Researcher: The most distinctive residue of this site is a phenylalanine on a target helix, with several binder side chains gathered around it. The target is an AraC effector-binding domain-containing protein from Planctomycetia, possibly just one domain of it, and the binder is a 92-residue minibinder.

Target: MNIEIVEEPIRFQLHGIEGVVENERYGEVGFRLMNEMWQVVKGAGIPTTGINHWVYLLGGRMFVGVELRSPQSLPTPDPIEPLEFELERYMKHVHVGPYQALPQKWAELKAELAGRSEVIGSPSLEVYGHHCAEPSKLETTILIGLRAKPA

Starting binder: SNRAELVEALSDEGAMNFVLFLGPGMNFGFEKDLTEEEQEMLKKVRAKIQKAMEENPELDDEDVFEKIMEALSEDELEFLLDLYDRFFGVKR

In silico complex, binder last:
């Protein structure tokens, strides 16, 4: 399993839509947010990198967004909102394969982190290298924010 | 239901993305709300979408979507559109 603990901070500057997830239906909510985001972004002609980020927040919330090609942040049309955060310390894993395996992969990653005495923080996210060519070759990067280890 | 009308409706960007995410096996979570008959139809349709995508790995999203539309029966297209409208449609 290709897992890496990264201690060099990474910063995200996204634009997208936040939603509340009920009954753990993250896929349904995430897909709905993503579709709504793309309708607005494409309708307004906003240049983006095209890379979908599904960010999992505290309190059963999630945010789906993209990086803009011109992040100098002119006002975006409603309901697009900015989301800015930094992972000071995190686990990184690139999942290769179909999306149906992702729930089990998350479970395995969390178990491995617990075995290393790591405490999961917030947020965590999936970065989709989305190319609809071959499901067996899809790449989904999982980033899990980690709390600082006690001194 | 006219096949051309169904394909046009499914060519909406959101509906097209729904179809394209079914092939890779996206777990939406609404599957538990489906009847046994609907679950069987979804399984069949998903397999056909996956097969079309795997057989056309060089095609971009729009071109592989055309192959998917050609691979599905009118009843299967109607099923997909009804499913999309039920869970992701904002209005008709």
């Amino acid at each position: 399993m290709n897992i890496e603990i990264v201690e060099e901070p990474i910063r995200f500057q996204l634009h997208g839509i936040e939603g509340v997830v009920e009954n753990e239906r993250y896929g349904e909510v995430g897909f709905r947010l993503m579709n709504e985001m793309w309708q607005v972004v494409k309708g307004a002609g906003i240049p983006t990198t095209g890379i979908n980020h599904w960010v999992y927040l505290l309190g059963g919330r999630m945010f789906v967004g993209v990086e803009l090609r011109s992040p100098q942040s002119l006002p975006t049309p409603d309901p697009i909102e900015p989301l800015e955060f930094e992972l000071e310390r995190y686990m990184k894993h690139v999942h290769v394969g179909p999306y149906q395996a992702l729930p089990q992969k998350w479970a395995e990653l969390k178990a491995e982190l617990a075995g290393r005495s790591e405490v999961i923080g917030s947020p965590s996210l999936e970065v989709y290298g989305h190319h609809c060519a071959e499901p067996s070759k899809l790449e989904t990067t999982i980033l899990i924010g980690l709390r600082a280890k006690p001194a | 239901s006219n096949r051309a009308e169904l394909v046009e409706a499914l060519s909406d960007e959101g509906a097209m993305n729904f179809v394209l995410f079914l092939g890779p096996g996206m777990n939406f979570g609404f599957e538990k709300d489906l009847t046994e008959e609907e679950q069987e139809m979804l399984k069949k349709v998903r397999a056909k979408i996956q097969k079309a995508m795997e057989e056309n790995p060089e095609l971009d999203d729009e071109d592989v979507f055309e192959k998917i539309m050609e691979a599905l029966s009118e009843d299967e297209l109607e099923f997909l559109l009804d499913l999309y409208d039920r869970f992701f449609g904002v209005k008709r």

How do they meet?

Modeller: That phenylalanine is the target's F31, and the binder's N17, F18, F21, F28 and F88 all lie against it. Nearby, binder residues 24 to 26 run past the target's Y99, Q100 and W54, and salt bridges reach the target's R25 and K42. All structures and binding changes here are computed rather than measured, and reflect a prediction of each variant's interface. Each design is compared with the template, the best binder so far.

Researcher: How would D33I change the interaction with the target?

Modeller: It is predicted to weaken it. The binder's D33 sits in a loop and forms a salt bridge with the target's R25. Isoleucine has no charge to offer and only grazes that arginine, which probably explains the loss. The binder's P57 also loses contact with the target's E134.

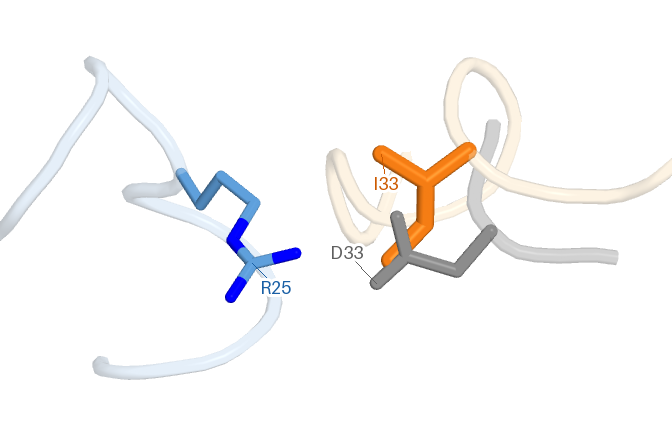
D33I beside the target's R25, with the old side chain in gray, the new one in orange and target residues in blue. Only one of the repeated predictions is pictured each time, with dashes for its possible hydrogen bonds; only those that persist from model to model count as bonds in the text.

Researcher: Does N17Q+P57I sacrifice binding strength?

Modeller: Yes, predicted strength falls. Glutamine at 17, on the binder's second helix, still rests on the target's F31, and isoleucine at loop position 57 still meets the target's E134. With the same partners retained, the contacts don't explain the drop, and either substitution could be responsible.

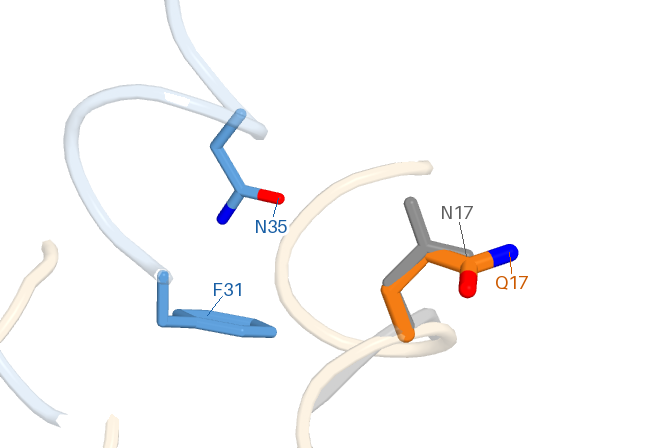
N17Q with the target's F31 and N35.

Researcher: I'm deciding whether to order M26V. Does it bind better or worse than the template?

Modeller: Much worse, according to the prediction. The binder's M26 extends from a loop to the target's W54 and Y99. Valine keeps Y99 but loses W54, and the binder's F21 comes away from Y99 too. Methionine is long and flexible enough to settle between aromatic rings, whereas short, branched valine apparently lacks the reach.

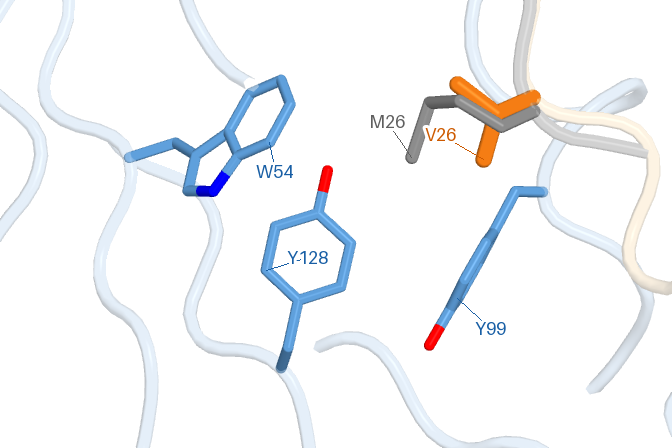
M26V among the target's W54, Y99 and Y128.

Researcher: Is M53K+P57E an upgrade?

Modeller: No, it is a large predicted downgrade. On the binder's third helix, M53 only brushes the target's C132 and A133, and lysine there leans on A133. Glutamate at 57 still touches the target's E134, but now two negative charges sit close together. Repulsion is a plausible cause, although the lysine may contribute.

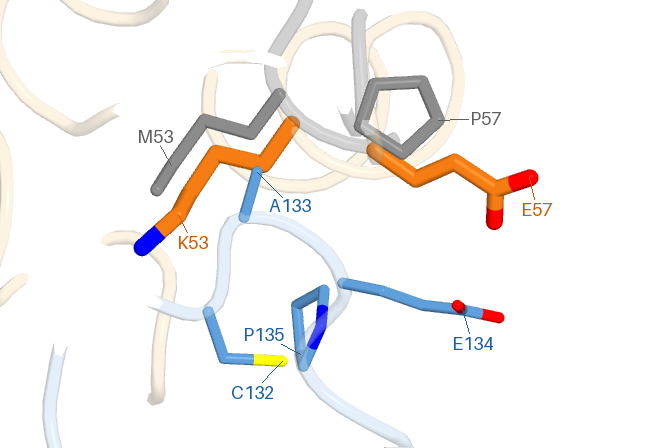
M53K+P57E beside the target's C132, A133, E134 and P135.

Researcher: What would M26N+D61L do to the interaction?

Modeller: It is expected to weaken it greatly. In the template, M26 contacts the target's W54 and Y99, and D61, on the fourth helix, contacts the target's C132. The variant's placement is too uncertain to describe new contacts. A short, polar asparagine seems ill suited to those rings, in keeping with the valine result, but D61L cannot be excluded as a cause.

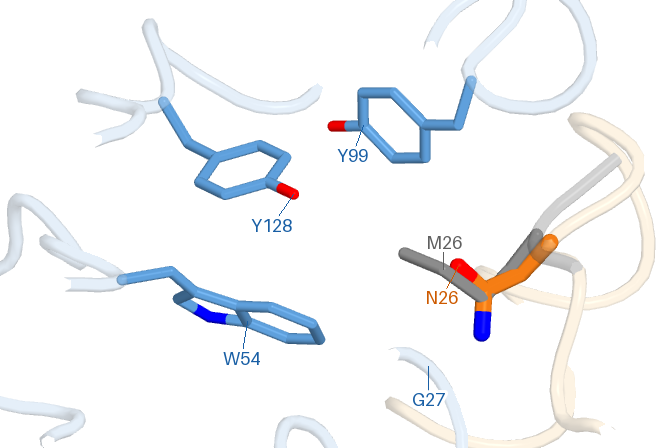
M26N with the target's G27, W54, Y99 and Y128.

Researcher: Does F21Q+F88K cost binding strength?

Modeller: Yes, a great deal in the prediction. The binder's F21, on the second helix, covers the target's F31, M34 and Y99. Its F88, on the fifth helix, lies against the target's E28, F31 and R32. The variant has no reliable docked arrangement. Putting polar and charged groups in place of both rings probably strips hydrophobic cover from F31, though their shares cannot be separated.

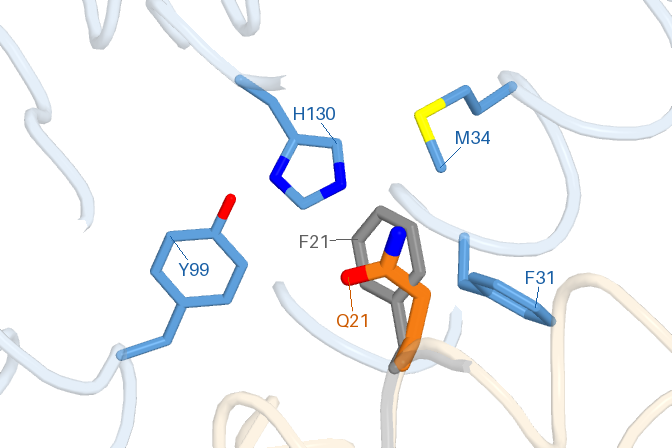
F21Q with the target's F31, M34, Y99 and H130.

Researcher: If I order G23A, should I expect better or worse binding than the template?

Modeller: Worse; modelled binding drops. Glycine and alanine alike barely reach the target's P135, so the contacts offer no explanation. Position 23 lies near the end of the binder's second helix, where glycine may allow a backbone shape or tight fit that a methyl group disturbs.

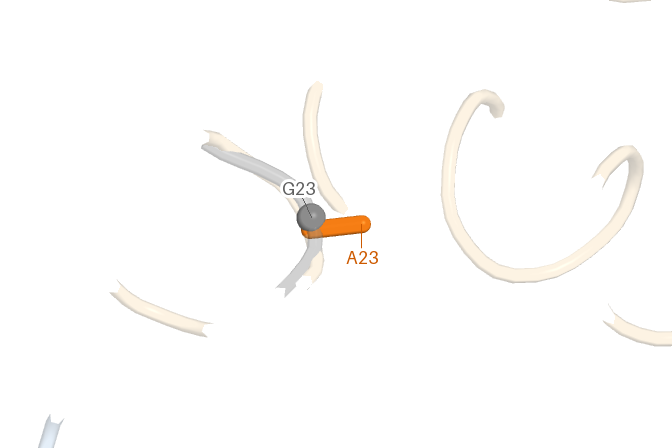
G23A, with no target residue close enough to be drawn.

Researcher: Would F21M+K32E count as an upgrade?

Modeller: Yes, a predicted upgrade, and it becomes the template. Methionine at 21 keeps the target's F31 and Y99 while giving up M34, so a flexible hydrophobic chain can evidently stand in for the ring. The binder's K32, in a loop, has no stable partner, whereas glutamate there forms a salt bridge with the target's R25. Swapping positive for negative beside an arginine makes chemical sense, but neither substitution appears alone, so the credit belongs to the pair.

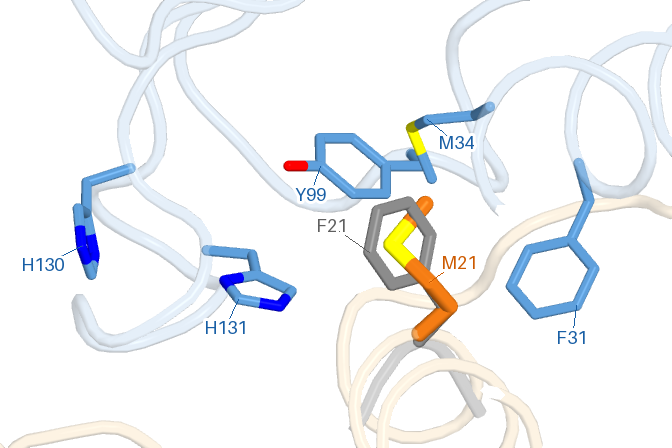
F21M with the target's F31, M34, Y99, H130 and H131.

Researcher: How would adding P24M change the interaction?

Modeller: It is predicted to strengthen it, so P24M joins F21M+K32E in the template. At the end of the binder's second helix, methionine keeps what proline has: a backbone hydrogen bond with the target's Y99 and packing against Y99 and L138. The partners alone don't explain the gain. The longer chain may fill that hydrophobic space better, or removing proline may relax the backbone.

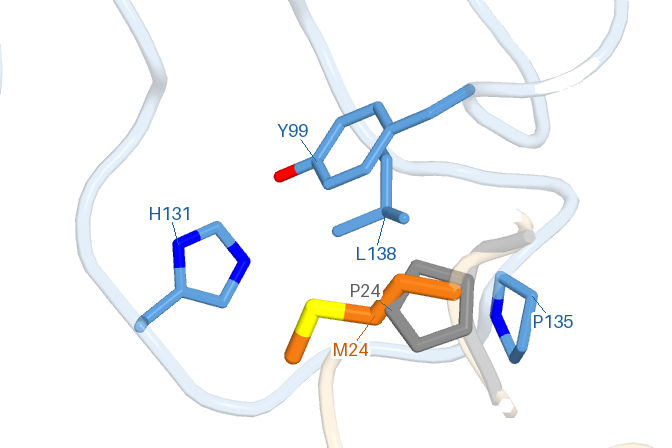
P24M among the target's Y99, H131, P135 and L138.

Researcher: Is any strength sacrificed with L77M?

Modeller: No, predicted strength is about the same, and the template stays. Position 77, on the binder's fifth helix, has no lasting contact with the target as leucine or methionine. A similar hydrophobic residue away from the interface would be expected to matter little.

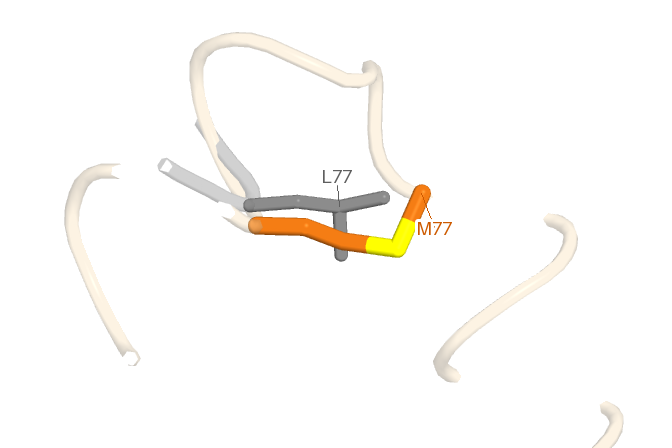
L77M, with no target residue near enough to be shown.

Researcher: I'm considering ordering D12E. Is it better or worse than the template?

Modeller: Neither; computed binding is about the same. The binder's D12, in a loop, has no steady partner. Glutamate keeps the charge and just reaches the target's Q39, apparently too lightly to help, so it is not carried forward.

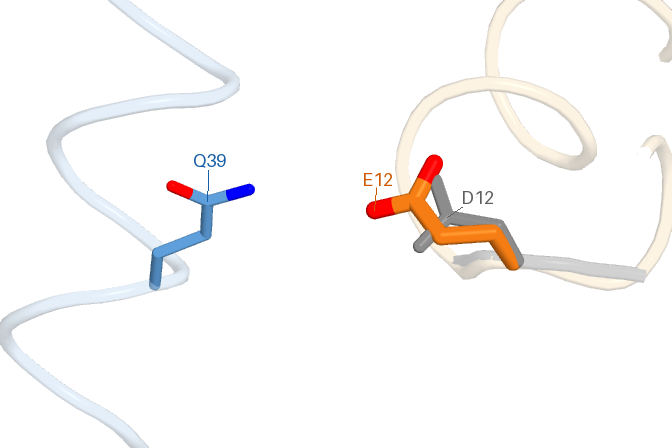
D12E near the target's Q39.

Researcher: Is M53I+Y84V an upgrade?

Modeller: No, a predicted downgrade. In this template the binder's M53 rests on the target's P135, and isoleucine keeps that while adding A133. The binder's Y84, on the fifth helix, skims the target's F31 and N35, which valine no longer does.

Other contacts shift as well. The binder's M24 gains the target's P135, and its F87 gains E28 and F31. Meanwhile, binder E13 loses its packing on target K42, M26 loses Y99, and F88 loses E28. The losses may outweigh the gains, but neither substitution can be singled out.

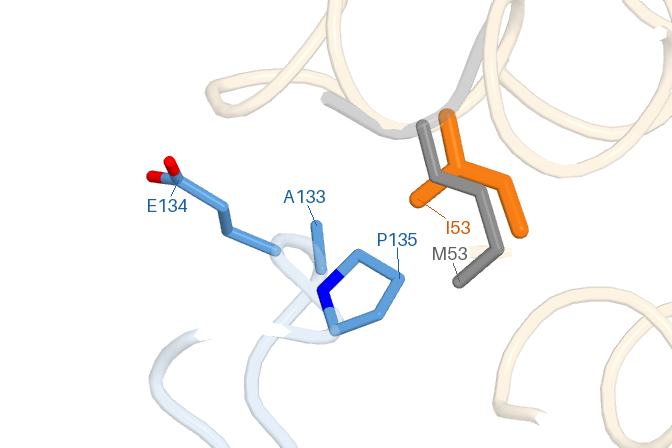
M53I with the target's A133, E134 and P135.

Researcher: How would E13D+F28I affect the interaction?

Modeller: It would weaken it sharply, by prediction. On the binder's second helix, aspartate at 13 keeps the salt bridge with the target's K42 but loses glutamate's packing against it. In the binder's loop, isoleucine at 28 keeps the backbone hydrogen bond with the target's E28, yet loses phenylalanine's packing on E28 and F31. I suspect the missing ring, whose broad face suits F31, though this pair cannot prove it.

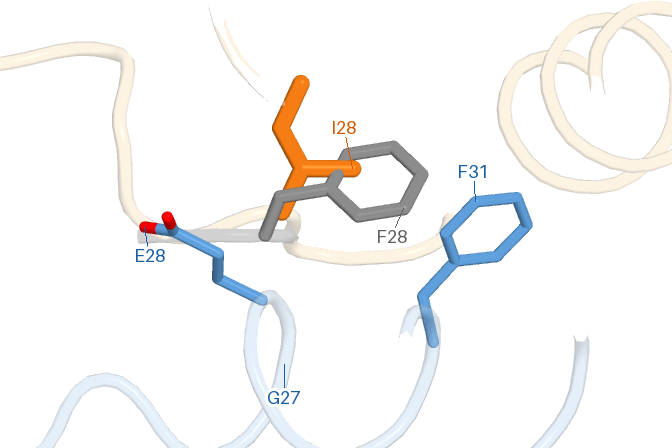
F28I with the target's G27, E28 and F31.

Researcher: Does E13Q sacrifice binding strength?

Modeller: No, strength is preserved in the prediction, and the template keeps E13. Neutral glutamine loses the salt bridge and scarcely touches the target's K42, and the binder's F88 slips off the target's R32. The K42 contact therefore seems dispensable, which adds to the suspicion that F28I is the costly half of the previous design.

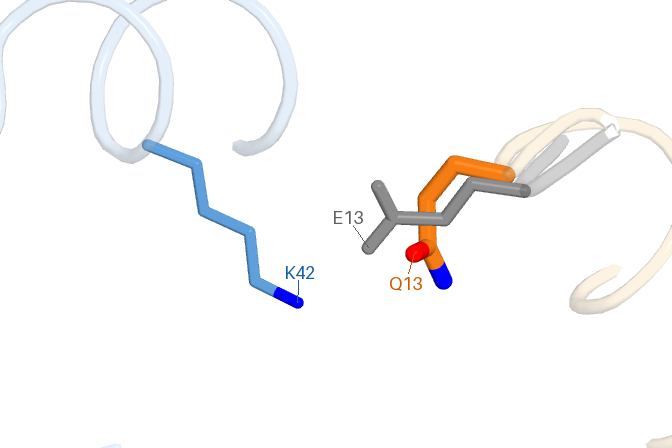
E13Q beside the target's K42.

Researcher: Would an order of F30L+Y84L get me better or worse binding than the template?

Modeller: Neither; it is modelled as about the same, and the template stands. The binder's F30, in a loop, only grazes the target's R25 and E28, as Y84 does F31 and N35. Neither leucine makes a steady contact, so both rings look peripheral.

Elsewhere, the binder's E32 bridges to the target's R25, a link the current template lacks. Binder Q50 meets target P135, and binder E54 approaches the like-charged target E134. The binder's E13 loses its packing on K42, and its F28 loses both packing and hydrogen bond with the target's E28. These changes may roughly cancel.

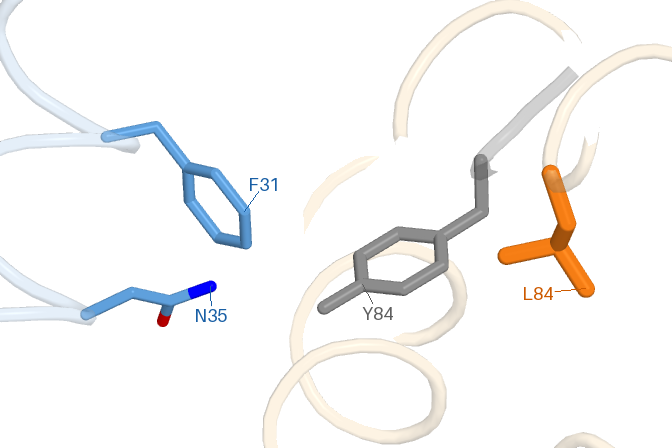
Y84L near the target's F31 and N35.

Researcher: Which design is best overall?

Modeller: The one carrying F21M+P24M+K32E. It is predicted to bind far better than the start, with a confidently modelled interface.

Final binder: SNRAELVEALSDEGAMNFVLMLGMGMNFGFEEDLTEEEQEMLKKVRAKIQKAMEENPELDDEDVFEKIMEALSEDELEFLLDLYDRFFGVKR

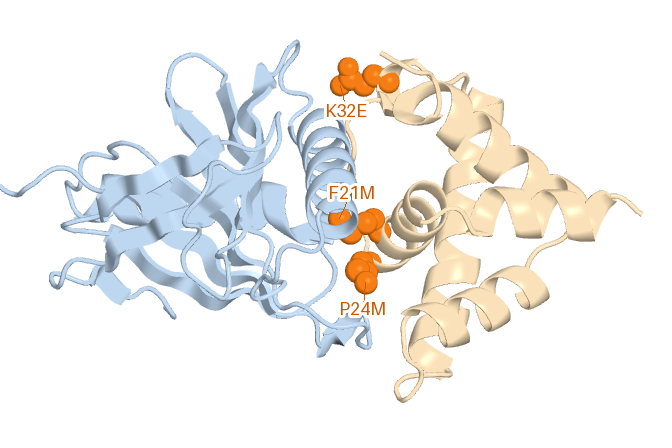
The whole final complex, with the target in pale blue, the binder in pale orange and side chains that differ from the start as orange spheres.

Researcher: What does this target want from a binder?

Modeller: The predictions favor hydrophobic cover for the target's F31, W54, Y99 and L138. The clearest single-substitution evidence supports long, flexible methionines at binder positions 24 and 26. The best design also has methionine at 21 and phenylalanines at 28 and 88, though evidence for those comes from paired substitutions. Its backbone hydrogen bonds reach the target's E28, Y99 and Q100.

The predictions also favor negative charge near the target's R25. Keep the binder's D33, and probably E32, although that bridge is absent from the final structure. Keep glycine at 23 as well. Binder positions 12, 13, 30, 77 and 84 each accept a change with little predicted effect.

Avoid short side chains at 26 and, more tentatively, polar replacements at 21 and 88, loss of the ring at 28, and an acidic residue at 57 facing the target's E134.